Recognition of a RimI-like acetylase by a minibinder

The target was a RimI-like enzyme from Actinomycetes, annotated as a ribosomal protein S18 acetylase. Its site combined a helical surface with neighboring strands and loops.

Target sequence: MTLLIRDGAPDDAEALTALLRRSRSVAMPWLASPHDEAATRWWMAHVVLAGQRVRVALDGGRVVGFAAVDGDWLAQLYVDPDHQGAGVGRALLDDAVRARPEGLSLRVFQRNIRARHFYEAAGFTLVDEDDGSRNEEREADCTYTWSPP

Starting sequence of the 69-residue binder: KFKKKKNRLKYLELYRPEFKSEEEFEKFMKLYDAFAEDYGEEWYEKNGGKFDEEEFVRYVYNLVKNGLR

Predicted starting complex, target first:
Amino acid sequence: MTLLIRDGAPDDAEALTALLRRSRSVAMPWLASPHDEAATRWWMAHVVLAGQRVRVALDGGRVVGFAAVDGDWLAQLYVDPDHQGAGVGRALLDDAVRARPEGLSLRVFQRNIRARHFYEAAGFTLVDEDDGSRNEEREADCTYTWSPP
Amino acid sequence: KFKKKKNRLKYLELYRPEFKSEEEFEKFMKLYDAFAEDYGEEWYEKNGGKFDEEEFVRYVYNLVKNGLR
């Protein structure tokens, strides 16, 4: 696999929306989806791509993952389920950490055990938990942070 | 045609405390207007031809502020 990471562009909106929705349904089948495809695509175009630092991972020209950094936060990190275990997620995470050498925070649902192990192995530390009463999905949440040595 | 929303500011103002600055709240209001322009009629139709403006503002607030994870 030859992995390329580049900046996201407005034309990526459809591919990133499809990847995000498929990745969420595979990784978190228990999670409520309160927003339909059209609303998610609008959000990808007008909020994520327009306002965040988006990096897209490609394998042979095909989008296989992306990350979005918003200020101090890793707001999004998704990998194509068919590319799990191939280092795409770690490459995107390392890219995000390099862009934020002073520190980076993220949230992940408590039930998403695979993602929690992934971040812990990458040196992120659990710093807060909440019961999910404040999120739309009503799922218990975790906050992780990475700080420079 | 989708009717204009006459209580827009009333319901948007309920969310002002959720933003750390005036600039962030104004950005949210601009994004709300853009979403309403693009998808207001679709949302209205998907909700059975009913429009609950408070519910619509909450829907857009959650999408813009919290996103997906």

The binder's second and third helices lay against target residues H35, A39, W42 and W43, while its C-terminal tail reached toward the strands. Each step mutated the reference, meaning the best design so far. All structures and binding outcomes here were computed, and none was measured.

The first step, N66R, replaced a tail asparagine that had no persistent contact with the target. The mutant was predicted to bind more tightly and became the reference. The arginine hydrogen-bonded to target T40 and lay against W43. Its reach probably supplied contacts that outweighed a like charge near target R24 and the loss of backbone hydrogen bonds further along the tail.

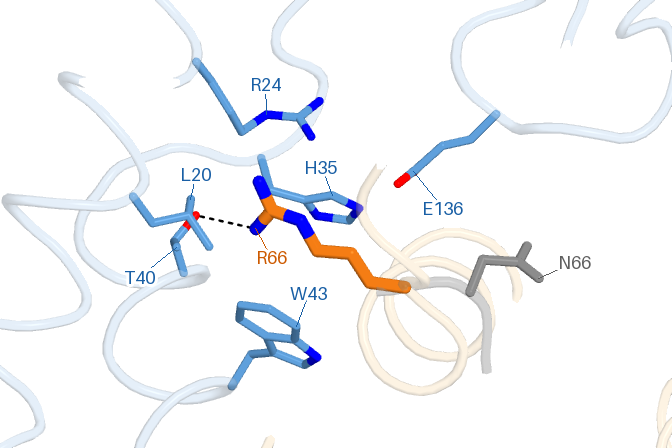
N66R near target R24, T40 and W43, with the old side chain gray, the new one orange and target residues blue. Each close-up shows one of several predicted models, with close polar atoms joined by dashes; the discussion ignores those that don't recur across predictions.

The next step combined Y59N and L68Q. In the third helix, Y59 had hydrogen-bonded to target H35 and rested on H35 and A39; in the tail, L68 had touched target Q76 and paired its backbone with A75. Predicted binding weakened, and the reference stood. The glutamine added hydrogen bonds to target Y119 and the L77 backbone, but the asparagine only grazed P34 and H35. Losing the ring may have outweighed those gains, although the mutations were not separated.

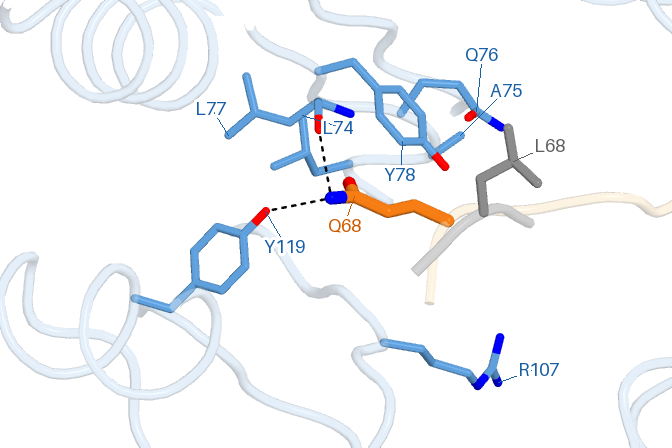
L68Q among target A75, Q76, L77 and Y119.

L63H altered a third-helix leucine seated against target H35, A39 and W43. With this mutation, computed binding fell sharply, and it was discarded. The histidine kept those neighbors and hydrogen-bonded to target H35 and the A39 backbone, while binder Y59 lost contact with A39. A flat, polar ring probably fitted this space poorly despite its extra bonds.

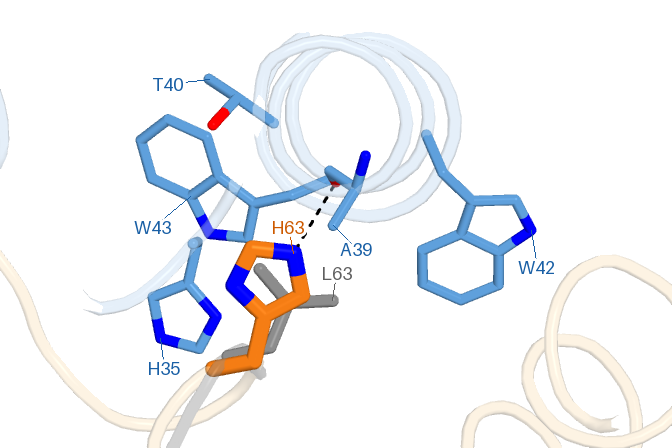
L63H beside target H35, A39 and W43.

L31A shortened a second-helix leucine that had touched target W42, H46 and V47. Relative to the reference, it made a much poorer predicted binder and was dropped. The alanine merely brushed target W42, suggesting that the leucine's nonpolar bulk was needed to cover this patch.

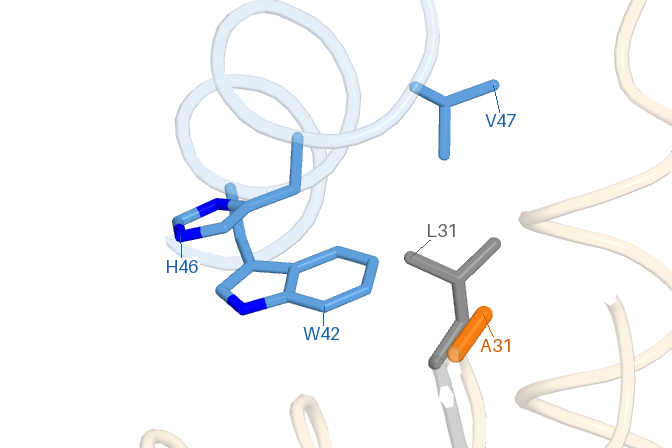
L31A facing target W42, H46 and V47.

N62Q and L68D came together. N62, in the third helix, had rested against target E136, and L68 against Q76. The pair was predicted to bind more loosely and was not kept. The glutamine still touched target E136, while the aspartate formed a backbone hydrogen bond to R107 and approached the like charge of D70. Binder R69 also left target F109. Repulsion in a shifted tail was plausible, but neither mutation could be blamed alone.

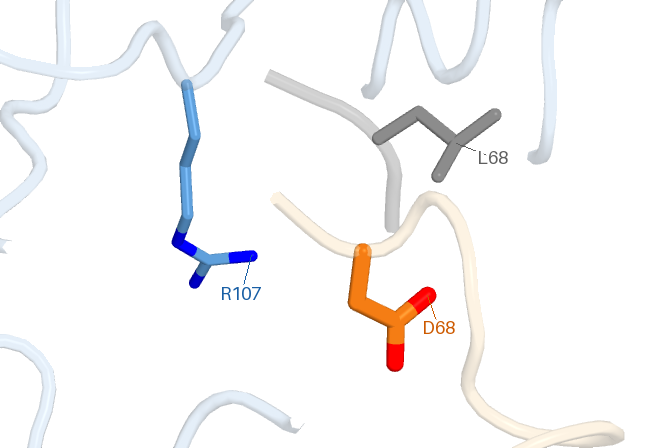
L68D near target R107, with the old binder laid onto the new pose.

F35A and L68F exchanged a second-helix ring lying on target A39 and W42 for a methyl group, and enlarged the tail leucine beside target Q76. Modelled binding was greatly weakened, leaving the reference in place. The alanine touched only target W42. The new phenylalanine settled among target L20, R24, H35, T40 and W43, and binder R66 lost its hydrogen bond to T40. Either the reduced helix packing or the rearranged tail could have been responsible.

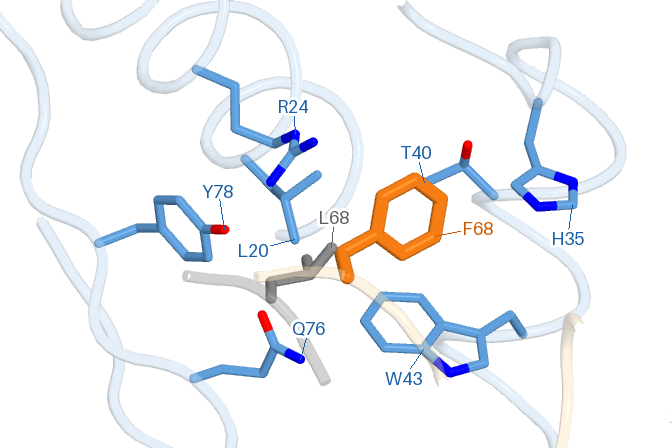
L68F among target L20, R24, H35, T40 and W43.

Y59L and N62V placed aliphatic side chains where the tyrosine had engaged target H35 and A39 and the asparagine had met E136. When both were applied, predicted binding dropped steeply, and the pair was rejected. The valine still touched target E136, but the leucine kept only packing against H35, and binder L63 also lost A39. Nonpolar character seemed an inadequate substitute for the tyrosine, though the valine may have contributed.

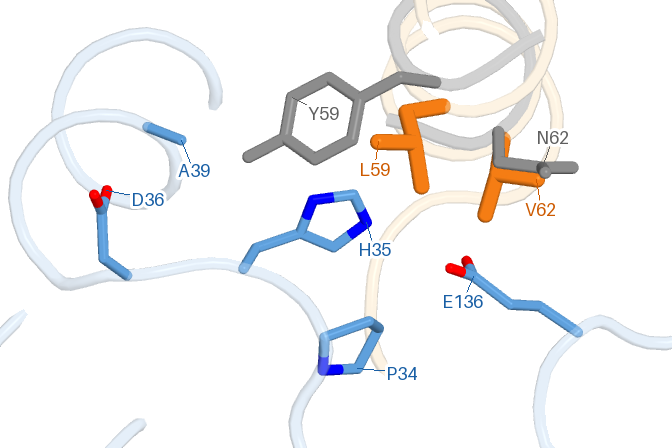
Y59L and N62V near target H35, A39 and E136.

L63W enlarged the leucine between target H35, A39 and W43. The result was a far poorer predicted binder than the reference and was set aside. The tryptophan additionally reached target T40, but binder F35 lost its packing on A39, and binder Y59 its packing on both H35 and A39. As with histidine, a ring here appeared to dislodge its neighbors.

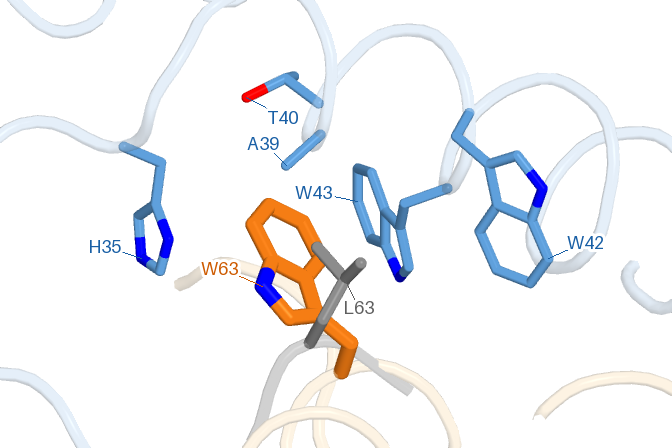
L63W against target H35, A39, T40 and W43.

N62R lengthened the side chain beside target E136 and made it positive. This design was expected to bind more loosely and was not adopted. The arginine touched target E136 without forming a salt bridge and came close to R138. It may have incurred repulsion with no compensating ion pair.

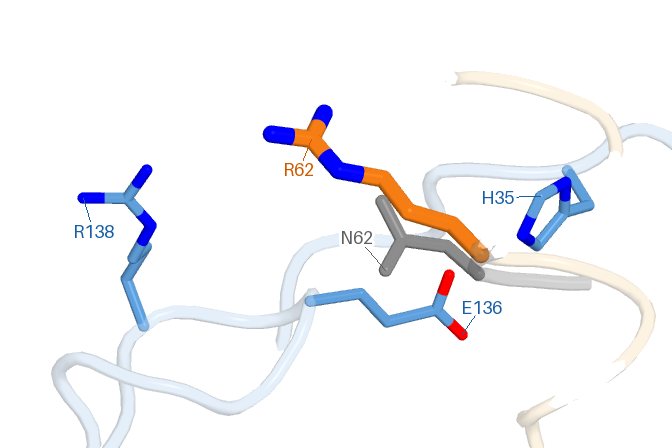
N62R near target E136 and R138.

Y59H substituted a smaller ring for the tyrosine on target H35 and A39. Computed binding was much weaker, so the tyrosine stayed. The histidine touched target H35 but lost both the hydrogen bond and the A39 contact. Asparagine and leucine had lost the same interactions, suggesting that this position needed the tyrosine's length and hydroxyl group.

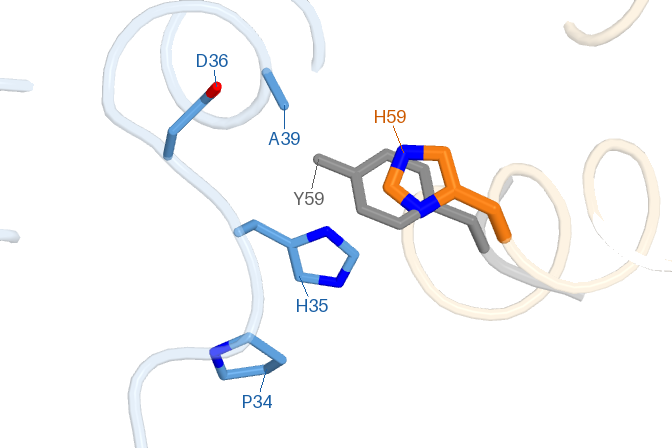
Y59H beside target P34, H35 and A39.

L68W put a large ring in place of the tail leucine that had contacted target A75 and Q76. On its introduction, predicted binding went down, and the reference was retained. The tryptophan lay against target A75 and R107, with backbone hydrogen bonds to both, but left Q76. These contacts offered no clear explanation for the decline.

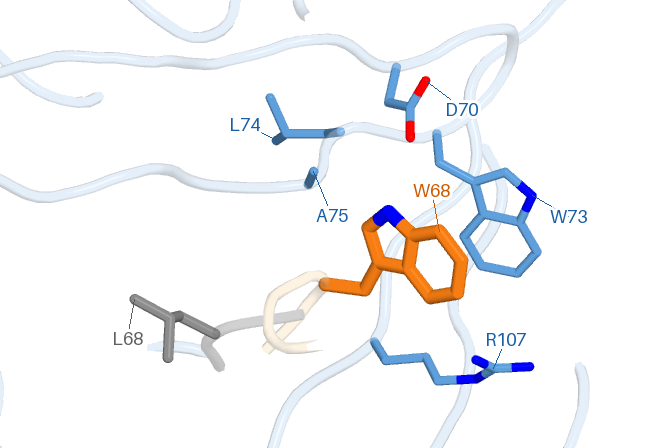
L68W near target A75 and R107, with the old binder laid onto the new pose.

L31M replaced the branched side chain on target W42, H46 and V47 with a flexible, unbranched one. It yielded a poorer predicted binder than the reference and was abandoned. The methionine touched only target V47, and binder R66 lost T40 and W43. The smaller penalty than with alanine was consistent with partial coverage of a patch that leucine fitted better.

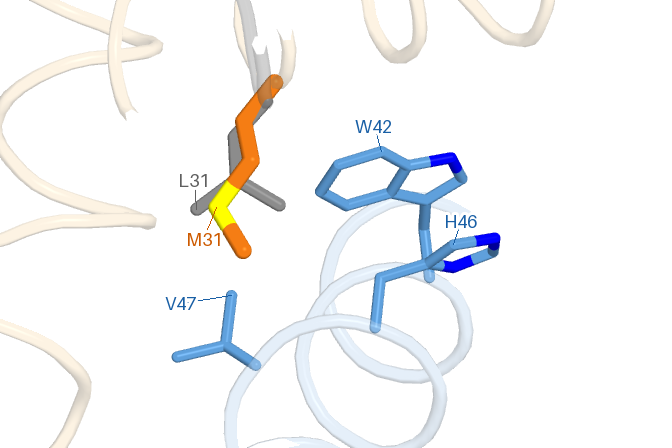
L31M facing target W42, H46 and V47.

R69H changed the terminal arginine, which had formed a salt bridge with target D141 and touched V108 and F109, close to the like charge of R107. The mutant was predicted to bind more tightly and became the new reference. The histidine lay against target Y78 and Y119, hydrogen-bonded to Y119, and paired its backbone with R107 and F109. Binder L68 took over the contacts with target V108, F109 and D141. Better seating of the tail and relief of repulsion probably repaid the lost salt bridge.

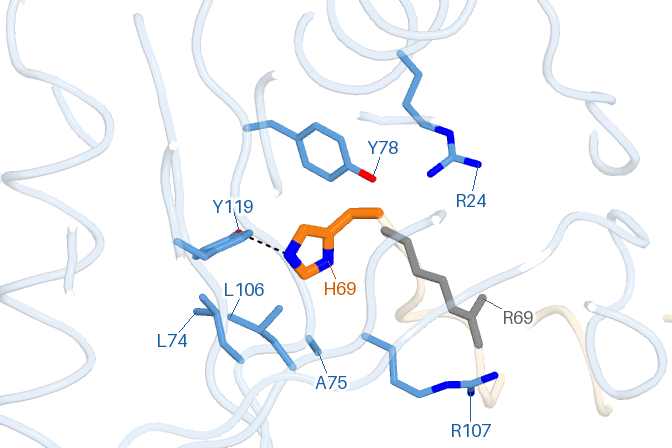
R69H among target Y78, R107 and Y119.

D38F and G67S followed. In the second helix, D38 had touched and hydrogen-bonded to target W42; in the tail, G67 had skimmed target A75, Q76 and R107. Modelled binding improved, and both mutations entered the reference. The phenylalanine rested on target W42 without the hydrogen bond, and the serine touched A75. Aromatic packing or a less flexible tail could have helped, but their contributions were not separated.

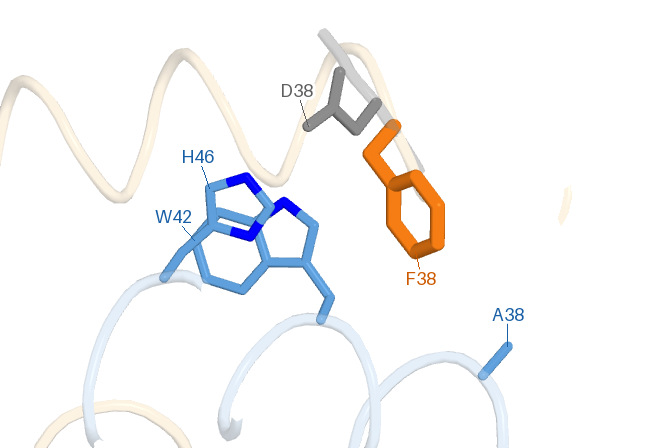
D38F beside target W42 and H46.

L68D was then applied alone, to a leucine now lying against target R107, V108, F109, N135 and D141. Predicted binding stayed about level, and the leucine was kept. The aspartate preserved a backbone hydrogen bond to target R24 and contacts with R107, F109 and D141, despite sharing the charge of D141. With H69 anchoring the binder's tail, this side chain may have mattered less.

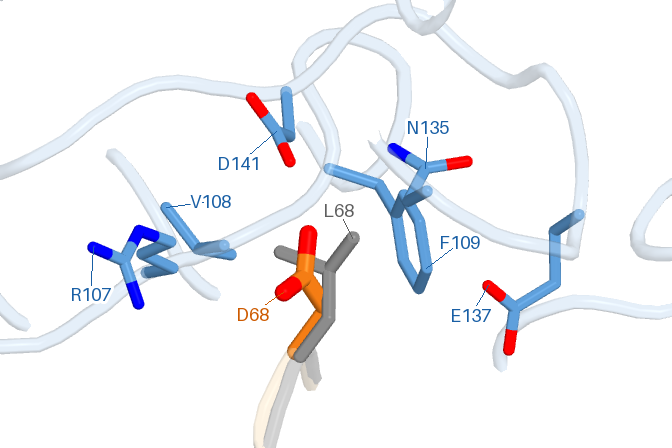
L68D near target R107, F109 and D141.

A34S and E42V altered the second helix, where A34 had grazed target W42 and E42 had sat near the like charge of target D36. They gave a predicted binder roughly equivalent to the reference and were not carried forward. The serine only brushed target W42 and H46, and the valine made no lasting contact. Both positions appeared peripheral.

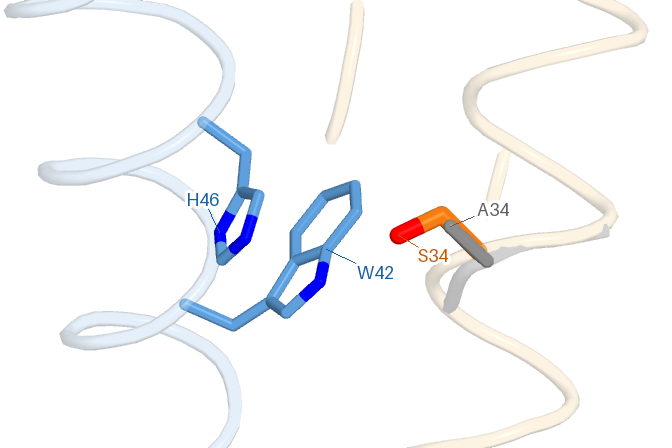
A34S near target W42 and H46.

The best design overall carried D38F, N66R, G67S and R69H. It was predicted to bind far better than the start, with a confidently modelled interface.

Final sequence: KFKKKKNRLKYLELYRPEFKSEEEFEKFMKLYDAFAEFYGEEWYEKNGGKFDEEEFVRYVYNLVKRSLH

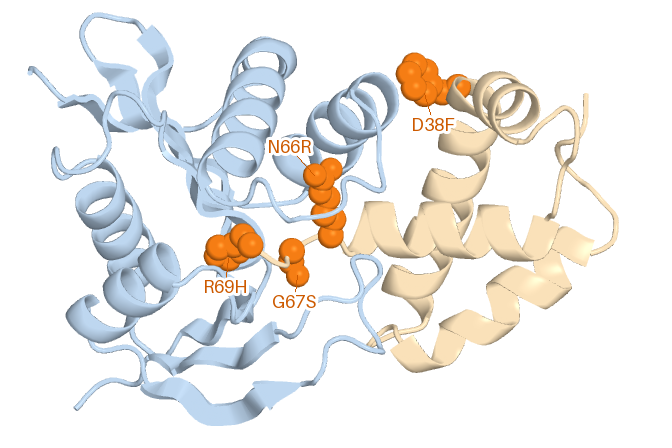
The final complex, with the target pale blue, the binder pale orange and side chains differing from the start as orange spheres.

The predictions favored a closely fitted helical core: leucine at binder position 31 against target W42 and V47, tyrosine at 59 hydrogen-bonded to target H35, and leucine at 63 between target H35, A39 and W43. Phenylalanines at binder positions 35 and 38 covered target W42, although each was varied only alongside another mutation. In the tail, they favored arginine at 66 reaching target T40 and W43, and histidine at 69 beside target Y78 and Y119, with serine at 67 supported only jointly with D38F.

They disfavored shortening or unbranching the binder's L31, shrinking Y59, and placing rings at 63, arginine at 62 or tryptophan at 68. Added hydrogen bonds or bulk brought no predicted benefit when the existing helical packing was disturbed.